Scientist: What surface does this binder cover on its target, a DUF1795 domain-containing protein from Verrucomicrobiales?

The target sequence is: MRIVLIVTAAILLTGCRKPESSIHVMESRRLTLHDRVYPGDYKDAPPIGWRRLPGTQFRLINYVAGENDSVEIVVGETQGDLLANANRWLGQFGLSPVQSLEFLGGTEMLGKKAYLVEGDGTYSPGMGKLPREDYAMIGVIRESSLNLITLKMTGPAEEVGKQREAFYEYMRGFEAIYDHKIDSSIEEVKIETGEGGE

The starting minibinder, 88 residues long, is: MTPRERLENILNFLYNVDLRYITRYFLRKIAEAGGKEAKKLEKELKKAKKEHLKEMKKFAKEMRKQLDKYKGDEELQQEFVQSFENEL

The two are predicted to dock like this:
Amino acid sequence: MRIVLIVTAAILLTGCRKPESSIHVMESRRLTLHDRVYPGDYKDAPPIGWRRLPGTQFRLINYVAGENDSVEIVVGETQGDLLANANRWLGQFGLSPVQSLEFLGGTEMLGKKAYLVEGDGTYSPGMGKLPREDYAMIGVIRESSLNLITLKMTGPAEEVGKQREAFYEYMRGFEAIYDHKIDSSIEEVKIETGEGGE
Amino acid sequence: MTPRERLENILNFLYNVDLRYITRYFLRKIAEAGGKEAKKLEKELKKAKKEHLKEMKKFAKEMRKQLDKYKGDEELQQEFVQSFENEL
């Protein structure tokens, strides 16, 4: 944490040039998951007032809520260590990392232990987006056999506060889809990484 | 881990997450339908997987191109990859 603070200050002091295009992410036209608003592992029941948006490369289930659609609620998956991801989220709000999972709040999602990652501050969403003051997050991270399952609400702090009860209701109603044989034959594959190829 | 290795890990992760969800969606529909409709849905699954692969290859190619703009500046390359990870 303190090392991160020092690095941030040094970057600001040097006036590091960052090309705007480096944060620009190419918009892609993906298979519209109206069929994806229900990812293979999950079923949900959004509260009144939440409007569903198409998923993206990063967002498996995607809602907006609140005044001017200023609150985002996203279900996703991520990889890596749970504590490291929690601290990455805290860092996006300018908050100090925690030293262990015991310093995070506890909850339950999809029938198993999950961790709460909450905070407010100046939000740095990344990907060329400008920092946003007076933002808040209520984040939930849970381990699964493959990845980390994430549920995160972000937005202006006042609006997030208004959505807090609805967010917890959504989390409690979030369910895994049970099937008898949607199937263990789904295998992971790699995208080609060749430099002369595709 | 190098910036390229980090980027490739993220790209493979994204590809496989969506591939899994696409596949599970169609396999459930196929099981629900049965018969002739199931065969139609199997063809649609194959098309969806091909299109997903095509789109992800295009996305990956653009991200690699963006990283290569910072060739020779590892700090900037790591910052690019970090901002990409921050979408997760």

Colleague: Its three helices cover a patch of strands, loops and helical segments, where hydrophobic side chains mingle with charged ones. Every structure and every effect on binding here is a computed prediction, with nothing measured. Each trial makes one change to the parent, the best design so far.

Scientist: Binder Y70, in helix 2, touches target P19 and hydrogen-bonds to target S22. Does Y70L leave affinity intact?

Colleague: Yes, predicted affinity is about the same, so the parent stays. Leucine has no steady target contact, while binder E87 gains a salt bridge to target K129 as the pose shifts. The tyrosine's contacts seem dispensable.

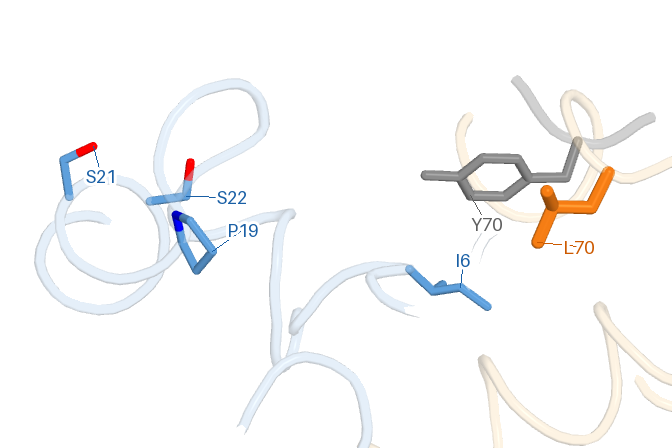
Y70L near target P19 and S22, with the old side chain gray, the new one orange and target residues blue. The close-ups each come from a single predicted structure, whose polar contacts are dashed; some don't hold up in repeat predictions, and the text doesn't count them.

Scientist: Binder E85, in helix 3, makes a backbone hydrogen bond to target R88. Is E85I a gain-of-affinity change?

Colleague: Yes, predicted affinity improves greatly, and this becomes the parent. Isoleucine keeps the bond and also packs against R88, probably suiting the arginine's hydrocarbon stem. The binder shifts too, bringing its L88 against target T78.

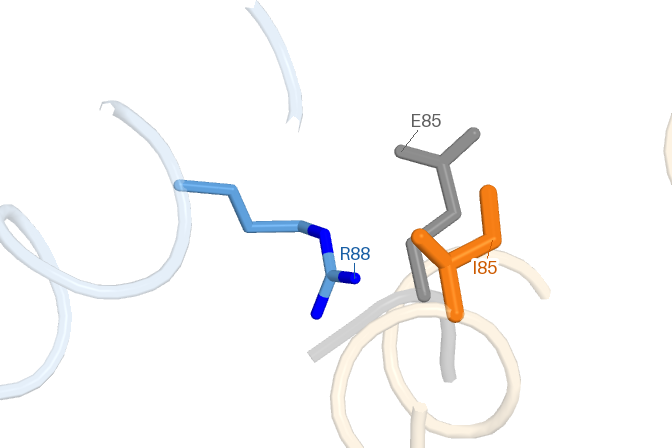
E85I beside target R88.

Scientist: Binder R20, in helix 1, forms a salt bridge with target E77 and touches target L146. Is R20Y a help, a hindrance or neither?

Colleague: A severe hindrance to predicted binding. The variant cannot be placed reliably on the target, so its contacts are unknown. Tyrosine lacks a positive charge, which suggests the salt bridge matters.

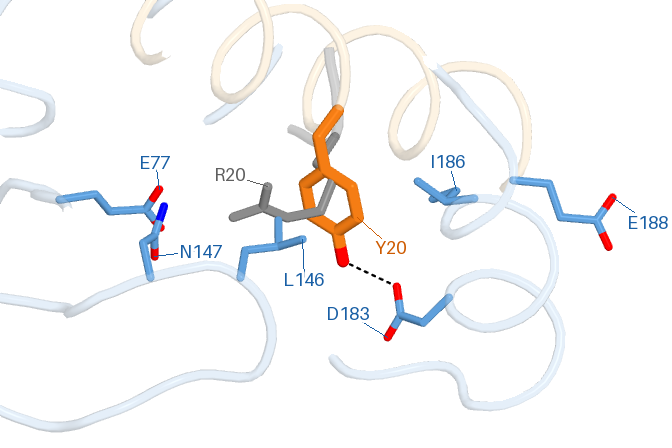
R20Y with target E77, L146 and I186.

Scientist: Next door, binder Y21 hydrogen-bonds to target Y42 and E77 and rests against Y42 and L60. What is the effect of Y21R?

Colleague: Negative, in the prediction. Arginine keeps only the L60 contact, and binder R20 loses its bridge to target E77. The tyrosine's ring and hydroxyl may hold this whole cluster in position.

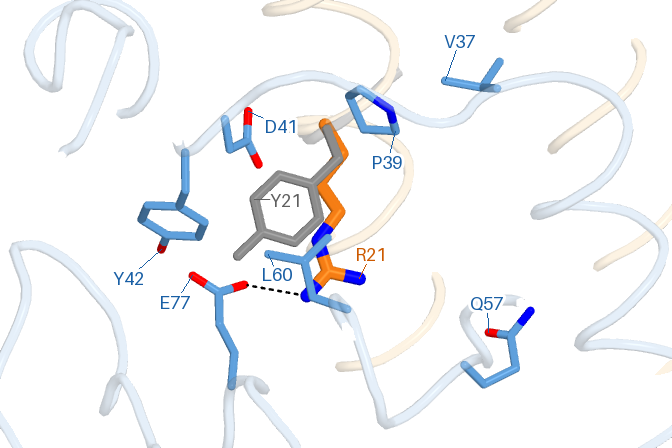
Y21R among target Y42, L60 and E77.

Scientist: Binder N9, in helix 1, only grazes target Q79. Does N9L outperform the parent?

Colleague: No, it is predicted to bind far worse. The pose shifts, but leucine still just brushes Q79. The contacts do not explain so large a loss.

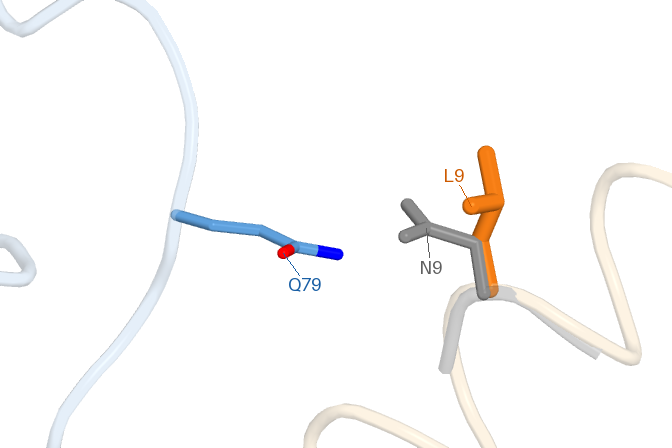
N9L beside target Q79.

Scientist: Binder S83, in helix 3, lightly touches target A10, I11 and M127. Does affinity survive S83W?

Colleague: No, predicted affinity drops sharply. Tryptophan lies against target V7, M26 and M127, but binder L88 loses its backbone hydrogen bond to target W89. The bulky ring may displace the binder's tail, costing more than the added packing repays.

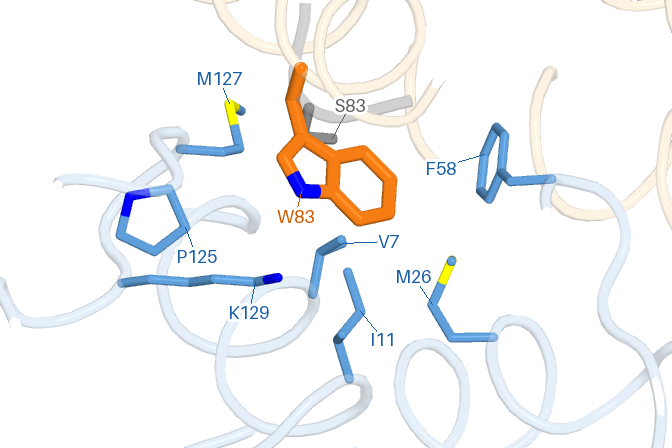
S83W with target V7, M26 and M127.

Scientist: Binder F84, also in helix 3, sits against target F58. Does F84L gain affinity?

Colleague: Yes, predicted affinity improves, and the change is carried forward. Leucine still meets F58, and in the shifted pose binder F59 reaches that ring too, while binder D18 touches target L33. A smaller hydrophobic side chain may let helices 2 and 3 share F58.

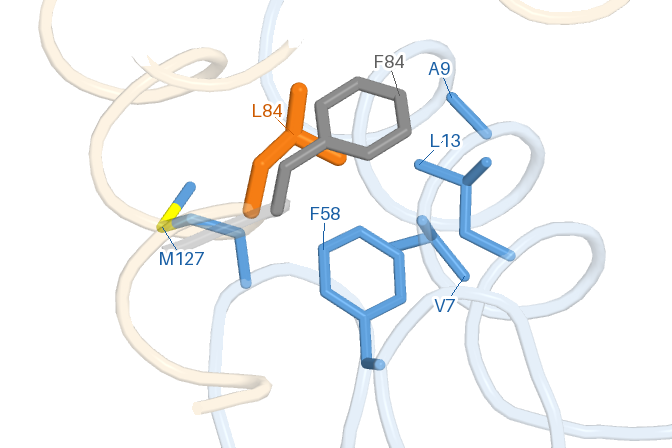
F84L near target F58 and M127.

Scientist: Binder F13, in helix 1, lies across target E77, T78, Q79 and N147. What is your verdict on F13M?

Colleague: A major hindrance, as modelled. Methionine retains T78 and Q79 but loses the other two. A narrow, flexible chain probably cannot cover this polar surface as a broad ring does.

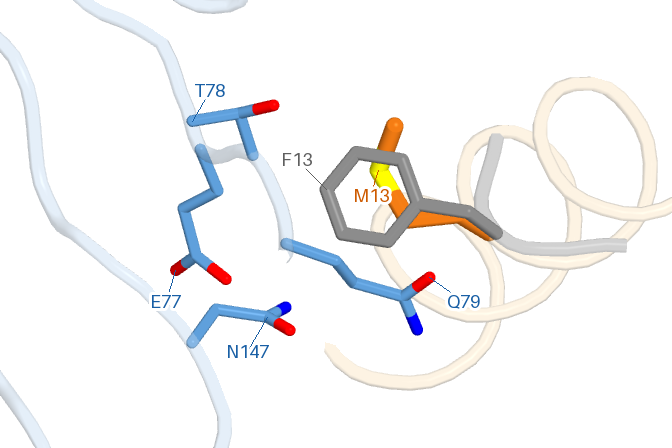
F13M with target E77, T78, Q79 and N147.

Scientist: Binder E51, in helix 2, has no lasting target contact. What is the effect of E51D?

Colleague: Neutral for predicted binding, so it is not kept. Aspartate makes no steady contact either. Although the pose moves, shortening an unengaged side chain while preserving its charge seems to matter little.

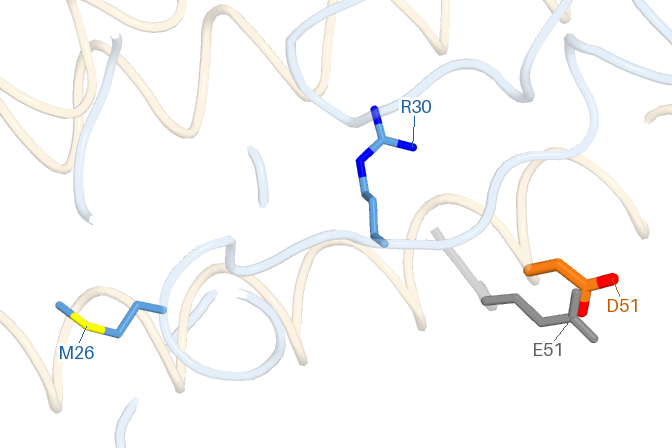
E51D with target M26 and R30.

Scientist: Binder F59, in helix 2, now rests on target Q57 and F58. Does F59Y beat the parent?

Colleague: No, it underperforms in the prediction. Tyrosine keeps Q57 but loses F58, and binder Y21 loses its hydrogen bond to target Y42. Accommodating the added hydroxyl may nudge the binder into a poorer position.

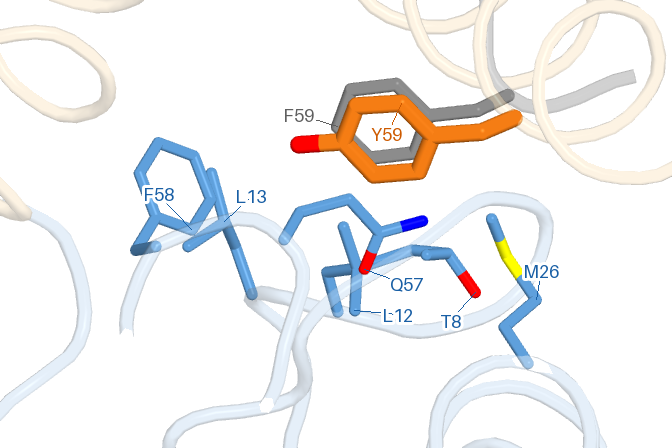
F59Y near target Q57 and F58.

Scientist: Binder R24, in helix 1, forms salt bridges with target D41 and D183 and touches target Y178. Does R24P leave affinity intact?

Colleague: No, computed affinity drops. Proline has no steady contact with the target. It removes the charge that suits those aspartates and, lacking a backbone NH, may also disturb the helix. This trial cannot separate the two effects.

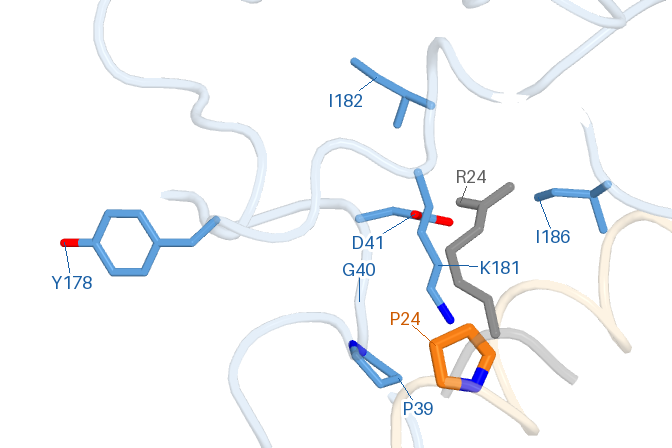
R24P with target D41, Y178 and I186.

Scientist: Further along helix 1, binder L27 leans on target I182. Is L27N a gain-of-affinity change?

Colleague: No, predicted affinity is essentially unchanged, and leucine stays. Asparagine gives up the contact, while binder Y70 picks up target M127. The packing on I182 is probably peripheral.

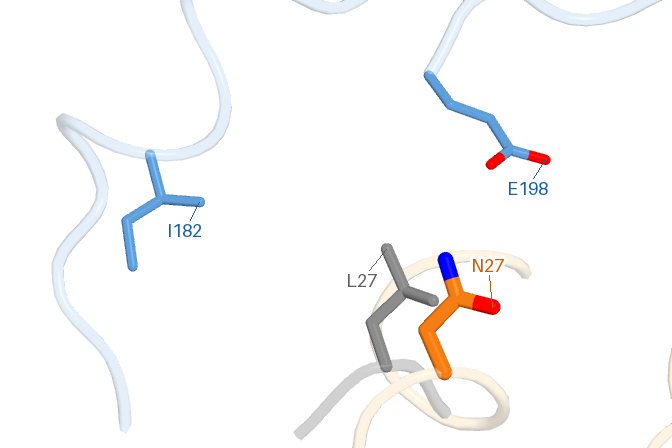
L27N with target I182 and E198.

Scientist: Back at binder F59, against target Q57 and F58, does F59M help, hinder or do neither?

Colleague: It hinders predicted binding. Methionine holds only Q57, and binder N12 loses its packing against target K190 as the pose shifts. Being hydrophobic is apparently not enough here.

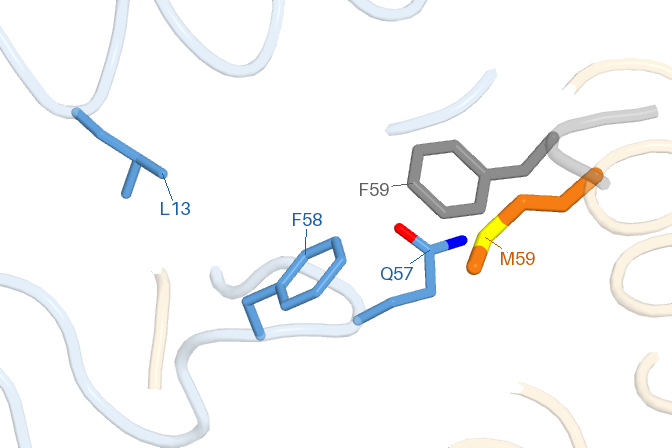
F59M near target L13, Q57 and F58.

Scientist: Binder D18, in helix 1, touches target L33 and hydrogen-bonds to target H34. How does D18K affect binding?

Colleague: Positively, by the prediction, and it joins the parent. Lysine lies against target L60 instead. Binder Y21 loses its hydrogen bond to target Y42 but gains packing on target P39 and G40, plus a backbone-to-backbone bond with G40. Lysine's long hydrocarbon stem may suit L60 and help reseat helix 1 against that loop.

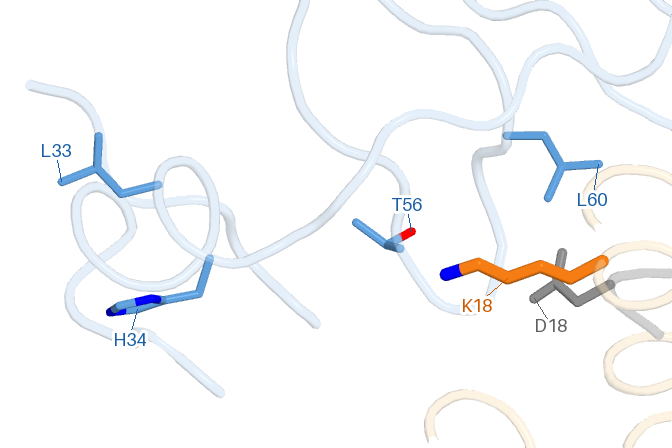
D18K with target L33, H34 and L60.

Scientist: In this parent, binder F59 still contacts target Q57 and F58. Does F59L outperform it?

Colleague: No, they are predicted to perform alike, so phenylalanine stays. Leucine keeps only Q57, just as tyrosine and methionine do, so losing F58 cannot alone explain their results. Leucine leaves the pose in place, which may reflect its shape or the different parent.

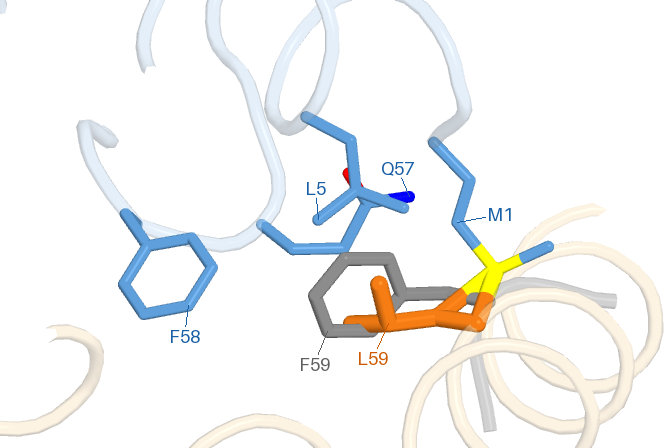
F59L near target Q57 and F58.

Scientist: Binder L76, in helix 3, has no steady target partner in this parent. Does L76K preserve affinity?

Colleague: Yes, predicted affinity holds, and the parent is retained. Lysine finds no steady partner either, which probably explains why its charge is tolerated. Elsewhere, binder V17 gains target L60 while binder M56 loses target I191.

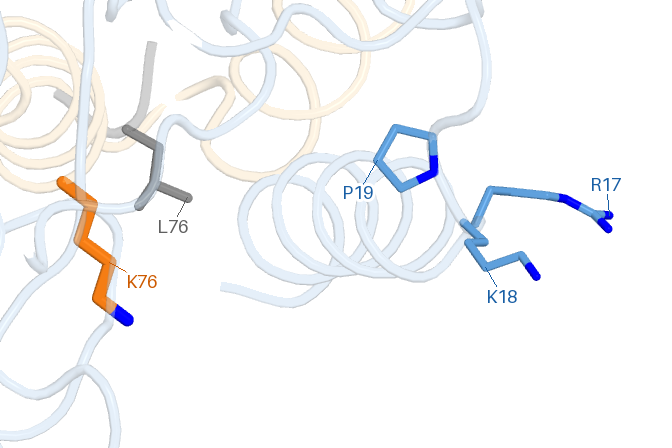
L76K with target R17, K18 and P19.

Scientist: Which design comes out best overall?

Colleague: The one carrying E85I, F84L and D18K. It is predicted to bind far better than the start, and its interface is modelled with confidence.

Its sequence is: MTPRERLENILNFLYNVKLRYITRYFLRKIAEAGGKEAKKLEKELKKAKKEHLKEMKKFAKEMRKQLDKYKGDEELQQEFVQSLINEL

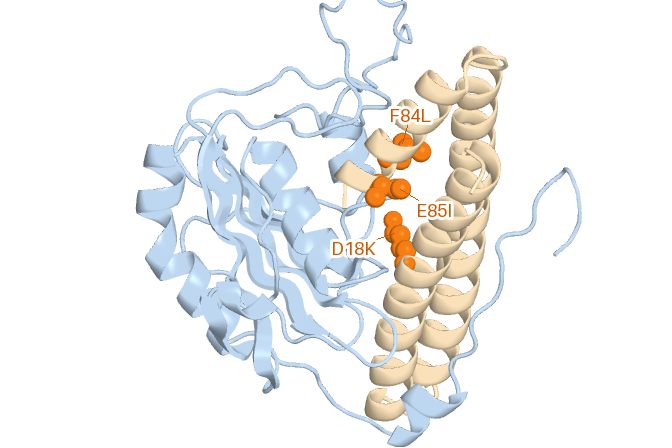
The whole final complex, with the target pale blue, the binder pale orange and the changed side chains K18, L84 and I85 as orange spheres.

Scientist: So what does this target want from a binder?

Colleague: The predictions favor an interface built around helix 1. It offers a broad ring at 13 for target E77 to Q79 and N147, arginine at 20 and tyrosine at 21 for target E77, and arginine at 24 near target D41 and D183. Lysine is preferred over aspartate at 18, where it reaches target L60.

A second contact region gathers around target F58 and R88. There the predictions favor leucine at binder position 84, isoleucine at 85, and phenylalanine at 59, where leucine is also tolerated alongside K18. Binder positions 27, 51, 70 and 76 accept the changes tried.

The predictions argue against tyrosine at 20, arginine at 21, methionine at 13, proline at 24, tryptophan at 83, and tyrosine or methionine at 59. They also disfavor leucine at 9, so a position with little target contact is not automatically free to change.